Side-chain changes in a minibinder against a pyrroline-5-carboxylate reductase domain protein

The target came from an Enterobacterales protein containing a pyrroline-5-carboxylate reductase catalytic N-terminal domain: MKRTGILGLDALTEALVRDLFLADPDAQVFLSPGTGERAQRLSQEFPCWTLEDPQALVDEVDVLIISSDAASRPELYDRVQLRRALNLVSLVPEVSSQALRKCFRQAE

The starting binder had 73 residues: GVEITVETSDPNNPRIVNFRPLSASPKTLRKLKKLLLFFIKAVAAEDEDNPFGGELLEEKDGKRRYYVPDNAN

Structure prediction before any mutation:
Amino acid sequence: MKRTGILGLDALTEALVRDLFLADPDAQVFLSPGTGERAQRLSQEFPCWTLEDPQALVDEVDVLIISSDAASRPELYDRVQLRRALNLVSLVPEVSSQALRKCFRQAE
Amino acid sequence: GVEITVETSDPNNPRIVNFRPLSASPKTLRKLKKLLLFFIKAVAAEDEDNPFGGELLEEKDGKRRYYVPDNAN
């Protein structure tokens, strides 16, 4: 079972989470940050996890989705180190893959 | 439709996949969600010629770019 992380909730990613659970009630979905209204609504309706530490999110999941909301808020991920086995899904077409990689903390 | 760019794997970095809707229409956004759902469930489709059910537009500079029309299955 794939574990899916959502970094930053907006209208598109909230709708995606709903579709994931409709397709598979046993979906494993992790949200960060967990404090916004969208995250609270989703956690009341579905058995998703909320994680305040974005590094914990990256460490838990196989697929990480970067929303447009997250792309405008670098404090959500600028201390986060990615790992090789991760599939990073960008919903921010204006930012190149190279630029997106540089937004994260680099390996030593 | 939706354009999808997949970077060729770099063994020292995560693989990046970019999903770009070409319009804001409800039909395009529904297609985008279906493609994201498919990718999340099947993540290991990188070796297939047509993993998203669309058209390979370009393979260049370590990237493959696909186009998926709104009405593709």

The site had two main parts. An exposed target strand, Leu86 to Ser90, paired with the binder's second strand, with target Ser97 and Arg101 nearby. Beside it, a largely hydrophobic surface including target Leu12, Leu16 and Leu20 received the binder's first helix. Every structure and binding outcome described here was computed, and none was measured.

Each design was compared with the best one so far, the baseline. The first changed Arg15 to Ser in the binder's second strand and Phe39 to His in its helix, and predicted binding was essentially unchanged. Serine kept the hydrogen bond to target Asn87 and the backbone pairing with Leu88, though not with Leu86. Histidine only grazed target Val89, where phenylalanine had rested. The starting design remained the baseline.

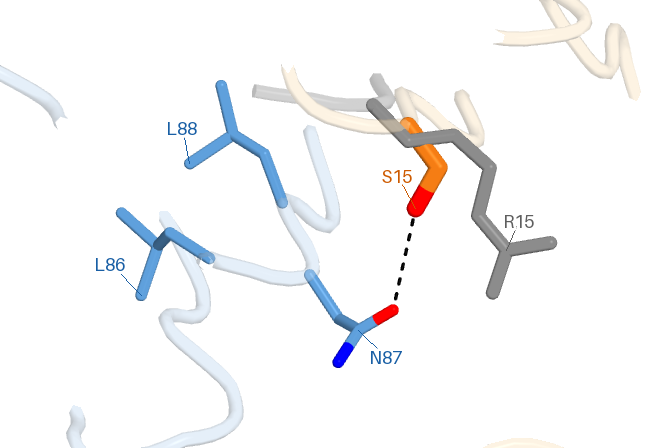
Arg15 to Ser is shown near target Leu86, Asn87 and Leu88, with the old side chain gray, the new one orange and target residues blue. These views use one predicted model apiece and draw its polar contacts as dashes; a bond that most other predictions lack is treated as absent in the text.

Changing Val17 to Tyr, in the same strand, also left predicted binding about level. The backbone bonds to target Leu88 and Ser90 persisted. The ring reached target Asn87, but binder Arg15 and Val43 lost their contacts with that residue, perhaps cancelling any gain. Valine stayed.

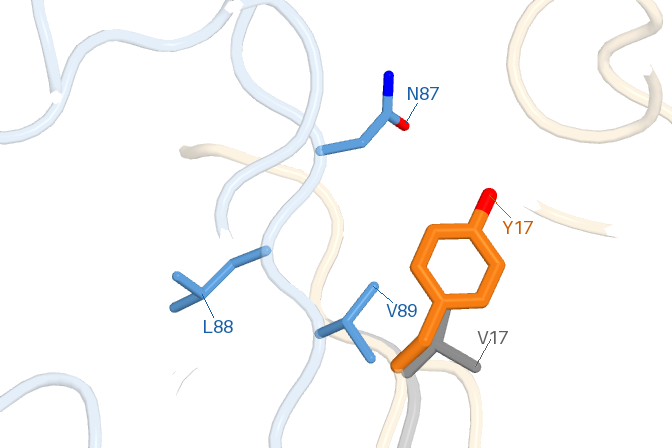
Val17 to Tyr is shown beside target Asn87, Leu88 and Val89.

Next came Glu7 to Asp in the first strand, with Lys33 to Arg in the helix. The pair was computed to be favorable. The shorter acid kept the hydrogen bond to target Ser97 and the salt bridge to Arg101. Arginine preserved the salt bridge to target Asp19 and the contact with Ala15, while also reaching Leu12. That extra packing may have helped, but neither change was tested alone. Both entered the baseline.

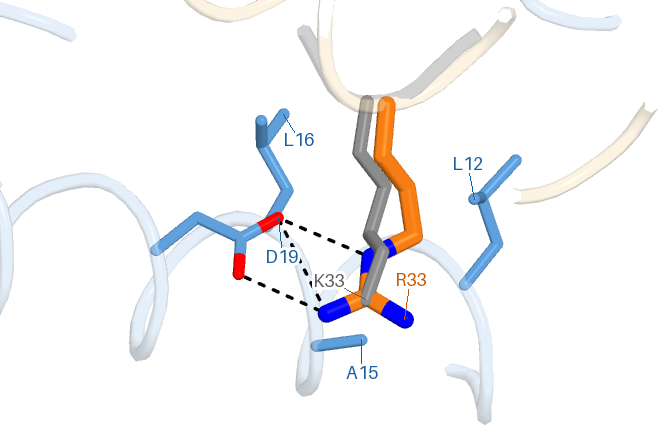
Lys33 to Arg is shown with target Leu12, Ala15, Leu16 and Asp19.

With Asn18 to Leu, in the second strand, predicted binding improved. Asparagine had made hydrogen bonds to target Ser90 and the backbone of Val92, whereas leucine lay against Ser90 and Pro93. A polar group must shed water to form such bonds, so a nonpolar side chain may have been the better bargain here. Leucine was carried forward.

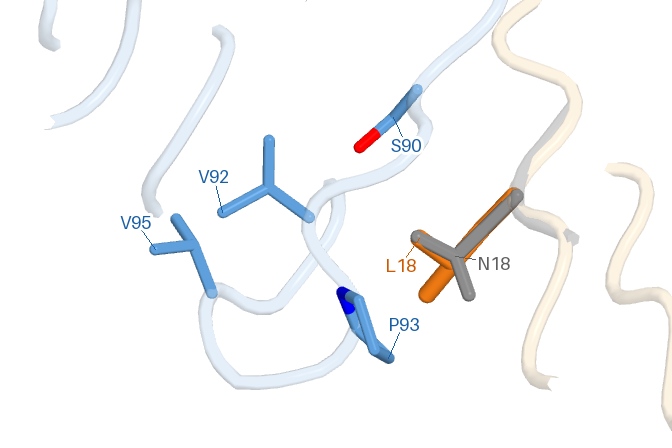
Asn18 to Leu is shown among target Ser90, Val92, Pro93 and Val95.

In the helix, Arg33 to Phe was computed to be strongly unfavorable. The salt bridge to target Asp19 disappeared, and the binder adopted a different pose, with the ring against target Leu16, Leu20, Ile65 and Val89. The charge pair had probably helped to position the helix, and arginine was retained.

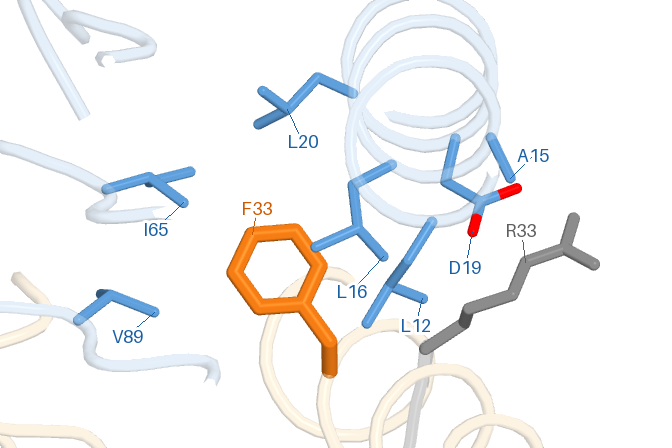
Arg33 to Phe is shown with target Leu12, Ala15, Leu16, Asp19, Leu20, Ile65 and Val89.

One turn along, Leu37 to Pro greatly reduced predicted binding. Proline still touched target Leu20 and Ala23, but the binder shifted and its Asp7 lost hold of target Ser97. Proline lacks the backbone hydrogen bond donor that a helix needs, so distortion was a likely cause. The change was dropped.

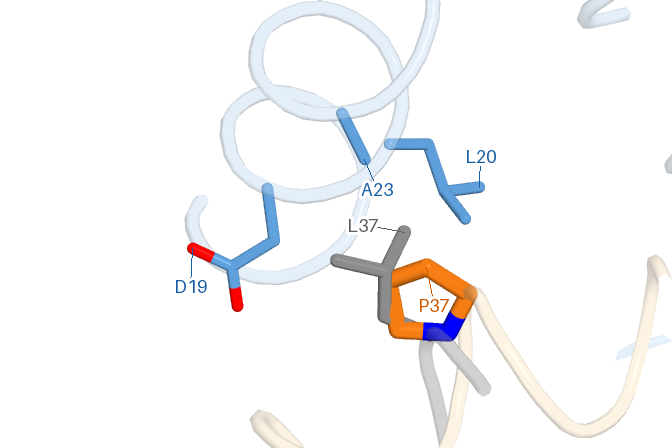
Leu37 to Pro is shown near target Asp19, Leu20 and Ala23.

At the same position, Leu37 to Ile was computed to be roughly neutral. Isoleucine kept target Leu20 and exchanged Ala23 for Leu16 and Asp19, while binder Ile40 lost contact with target Leu16 and Ile65. The packing seemed merely redistributed, and the baseline stood.

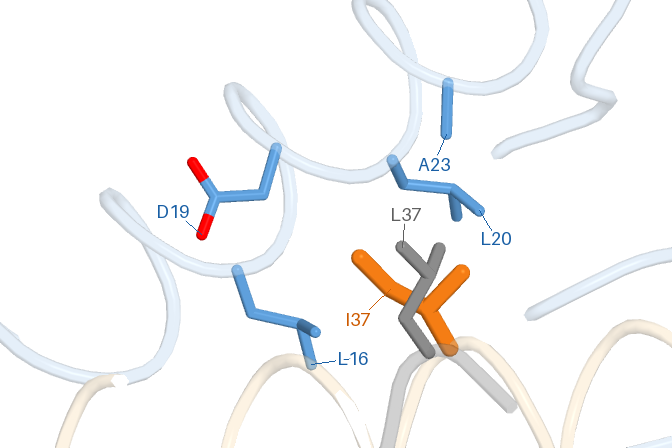
Leu37 to Ile is shown with target Leu16, Asp19, Leu20 and Ala23.

The next design combined Phe19 to Ser in the second strand with Glu46 to Phe in a loop. Predicted binding was sharply reduced. Binder Phe19 had rested on target Val89 and Leu91 and paired its backbone with Ser90. Serine held no lasting contact, and the binder shifted. Position 46 had no stable partner before or after, so the missing ring at 19 was the likelier cause, though it was not isolated. Neither change was kept.

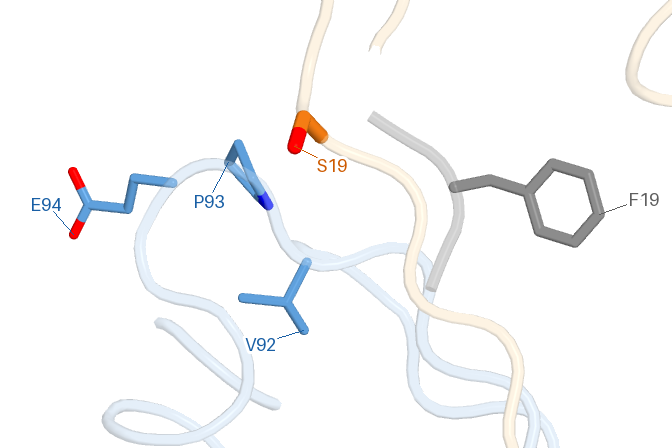
Phe19 to Ser is shown near target Val92, Pro93 and Glu94, with the old binder laid onto the new pose.

On the same strand, Leu18 to Phe reduced predicted binding. The ring stayed on target Ser90 but left Pro93 for Ser96, Ser97 and Leu100, and binder Asp7 lost a backbone hydrogen bond with target Arg101. Although it touched more of the target, the bulkier side chain apparently fitted less well. Leucine stayed.

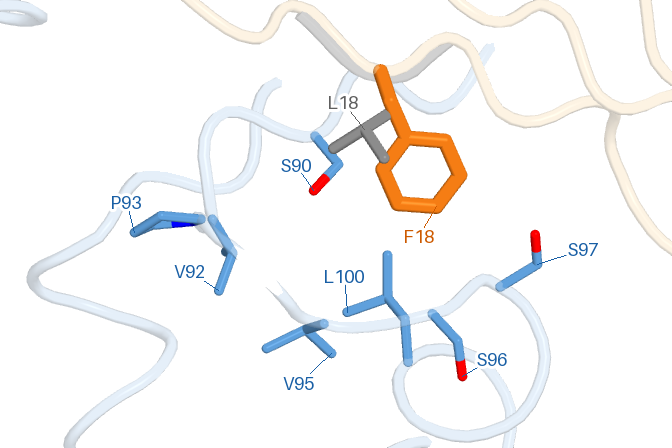
Leu18 to Phe is shown with target Ser90, Pro93, Ser96, Ser97 and Leu100.

Asp7 to Glu together with Phe19 to Tyr was computed to be unfavorable. Tyrosine kept the contacts with target Val89, Ser90 and Leu91. Glutamate kept the hydrogen bond to target Ser97 and the salt bridge to Arg101, but lost the packing on the former and the backbone bond with the latter. Either the longer acid or a hydroxyl in nonpolar surroundings could have been responsible, and both were set aside.

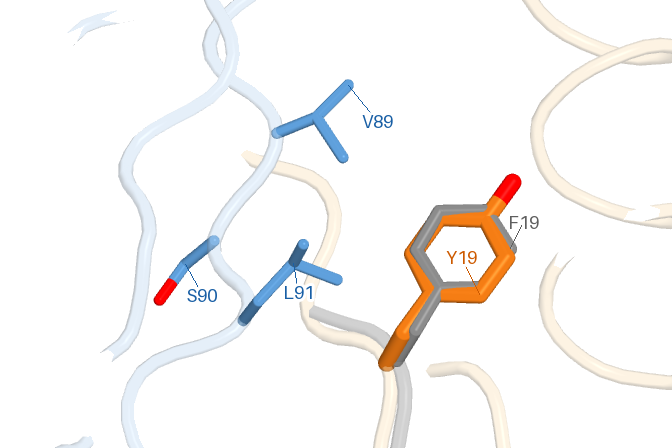
Phe19 to Tyr is shown against target Val89, Ser90 and Leu91.

In the helix, Leu36 to Val improved predicted binding. The smaller residue kept target Leu16 and gave up Leu91. Elsewhere, binder Arg33 reached target Leu16, binder Phe39 reached target Asn87, and binder Glu46 formed a salt bridge with target Lys2, although binder Ile40 lost some packing. Less bulk may have let the helix settle differently. Valine joined the baseline.

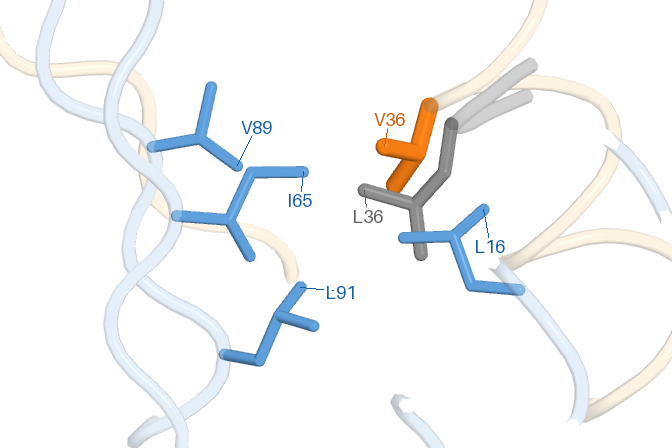
Leu36 to Val is shown with target Leu16, Ile65, Val89 and Leu91.

Pro11 to Glu and Pro14 to Val, in the loop before the second strand, left predicted binding much the same. Position 11 lost its backbone bond with target Arg84, and position 14 kept target Leu82 but lost Leu86 and Arg101. New contacts, including a salt bridge from binder Asp10 to target Arg101, may have compensated. Both prolines stayed.

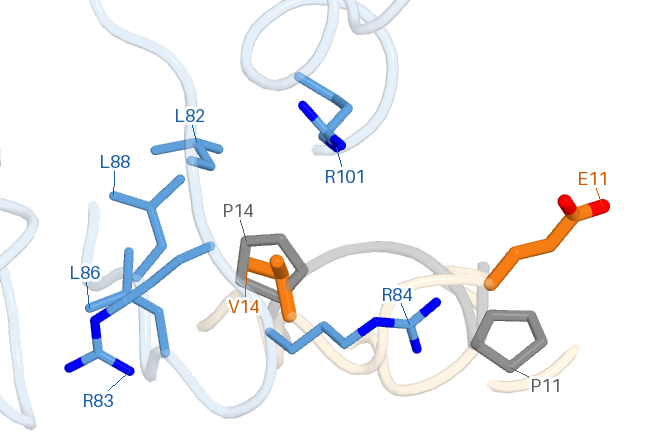
Pro14 to Val and Pro11 to Glu are shown near target Leu82, Arg84, Leu86 and Arg101.

Leu37 to Ile, now beside Val36, was again computed to be about neutral. As before, isoleucine kept target Leu20 and traded Ala23 for Leu16 and Asp19. The position seemed to accept either isomer, and leucine remained.

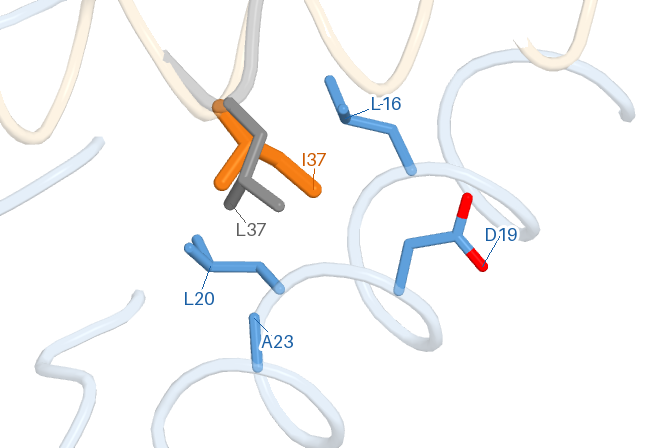
Leu37 to Ile is shown beside target Leu16, Asp19, Leu20 and Ala23.

Two loop changes, Asn13 to Gln and Glu48 to Leu, were together computed to be favorable. Their own contacts did not explain why: glutamine, like asparagine, only brushed target Arg84 and Arg101, and leucine scarcely reached target Asn87. Along the binder's strand, however, Arg15, Ile16 and Leu18 gained contacts with target Leu86, Leu100 and Pro93, respectively, suggesting an indirect effect. Both changes were adopted.

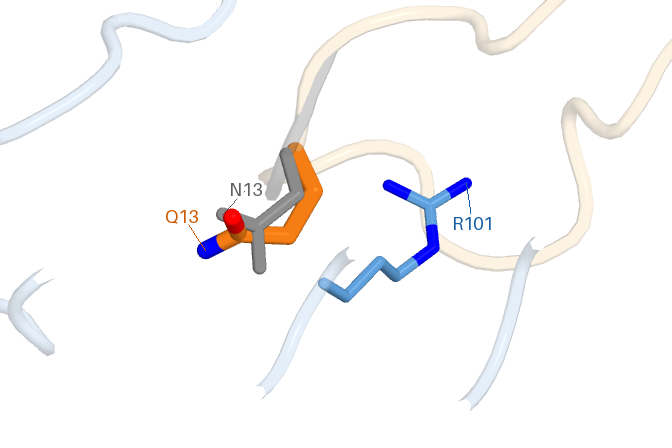
Asn13 to Gln is shown near target Arg101.

Ile16 to Tyr with Phe19 to Asn, both in the second strand, reduced predicted binding. Binder Ile16 had nestled among target Leu88, Ser97, Leu100 and Arg101. In a shifted pose, tyrosine instead touched target Asn87 and Val89 and paired with Leu88 and Ser90, as though the strand had slipped in register. Asparagine kept none of Phe19's contacts. The pair was dropped.

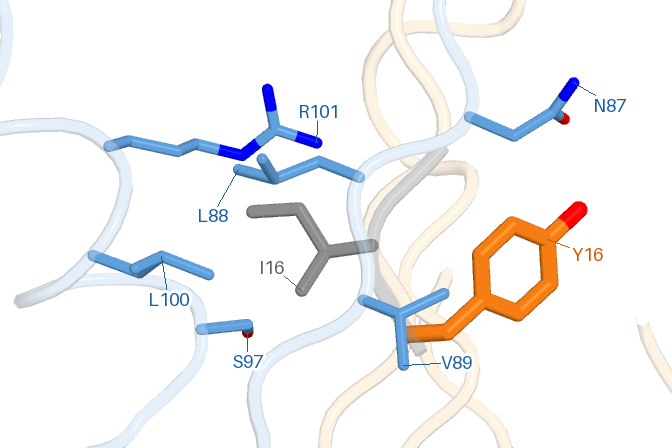
Ile16 to Tyr is shown with target Asn87, Leu88, Val89, Ser97, Leu100 and Arg101.

Pro11 to Ala left predicted binding effectively unchanged. The loop's backbone hydrogen bond with target Arg84 survived, so it apparently did not need the proline ring. The baseline stood.

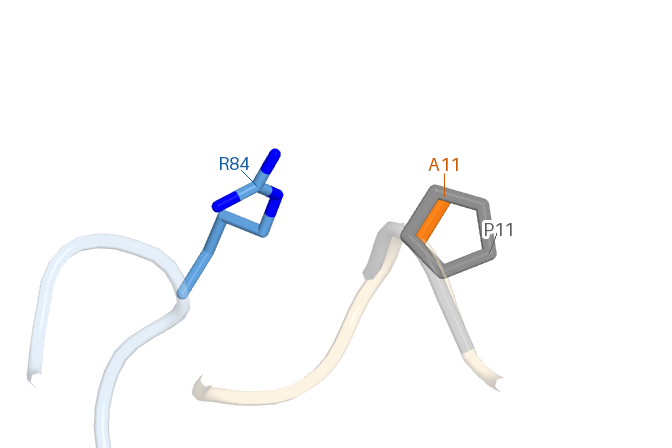
Pro11 to Ala is shown beside target Arg84.

Arg20 to Leu, in the second strand, was computed to be roughly neutral. Either side chain lay against target Pro93, suggesting that the charge mattered little, although binder Leu18 lost its packing on target Ser90 and Pro93. Arginine was retained.

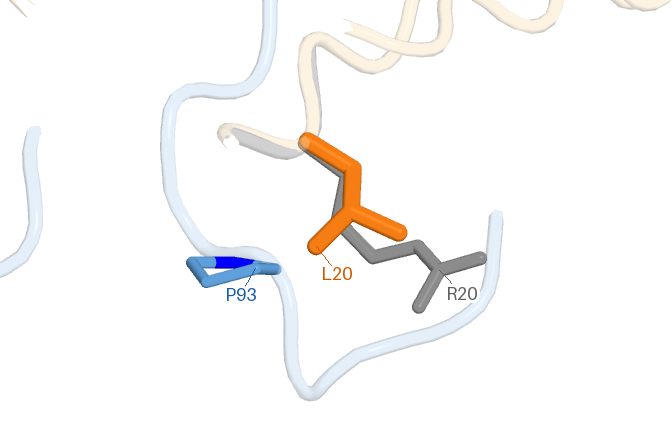
Arg20 to Leu is shown against target Pro93.

The best design overall carried Glu7 to Asp, Asn13 to Gln, Asn18 to Leu, Lys33 to Arg, Leu36 to Val and Glu48 to Leu. Its predicted binding was greatly improved over the start, and its interface was modelled with confidence. Its sequence was: GVEITVDTSDPNQPRIVLFRPLSASPKTLRKLRKLVLFFIKAVAAEDLDNPFGGELLEEKDGKRRYYVPDNAN

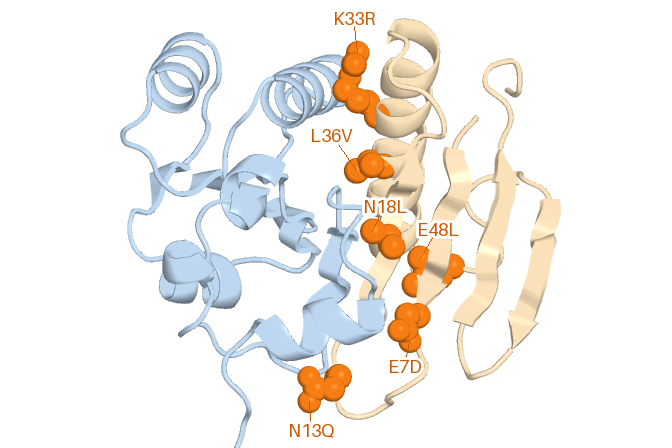
The whole final complex is shown with the target pale blue, the binder pale orange and side chains that differ from the start as orange spheres.

Against this target, the predictions favored a binder strand, positions 15 to 19, paired in register with target Leu86 to Ser90. On that strand they preferred leucine at 18 to asparagine or phenylalanine, and they favored keeping hydrophobic Ile16 and Phe19, though neither was changed alone. On the binder's helix they favored a positive residue at 33 facing target Asp19, a compact valine at 36, and leucine or isoleucine at 37. An acid at binder position 7 engaged target Ser97 and Arg101. The predictions argued against proline at helix position 37, an aromatic ring in place of the charge at 33, and combinations that put a polar group at 19.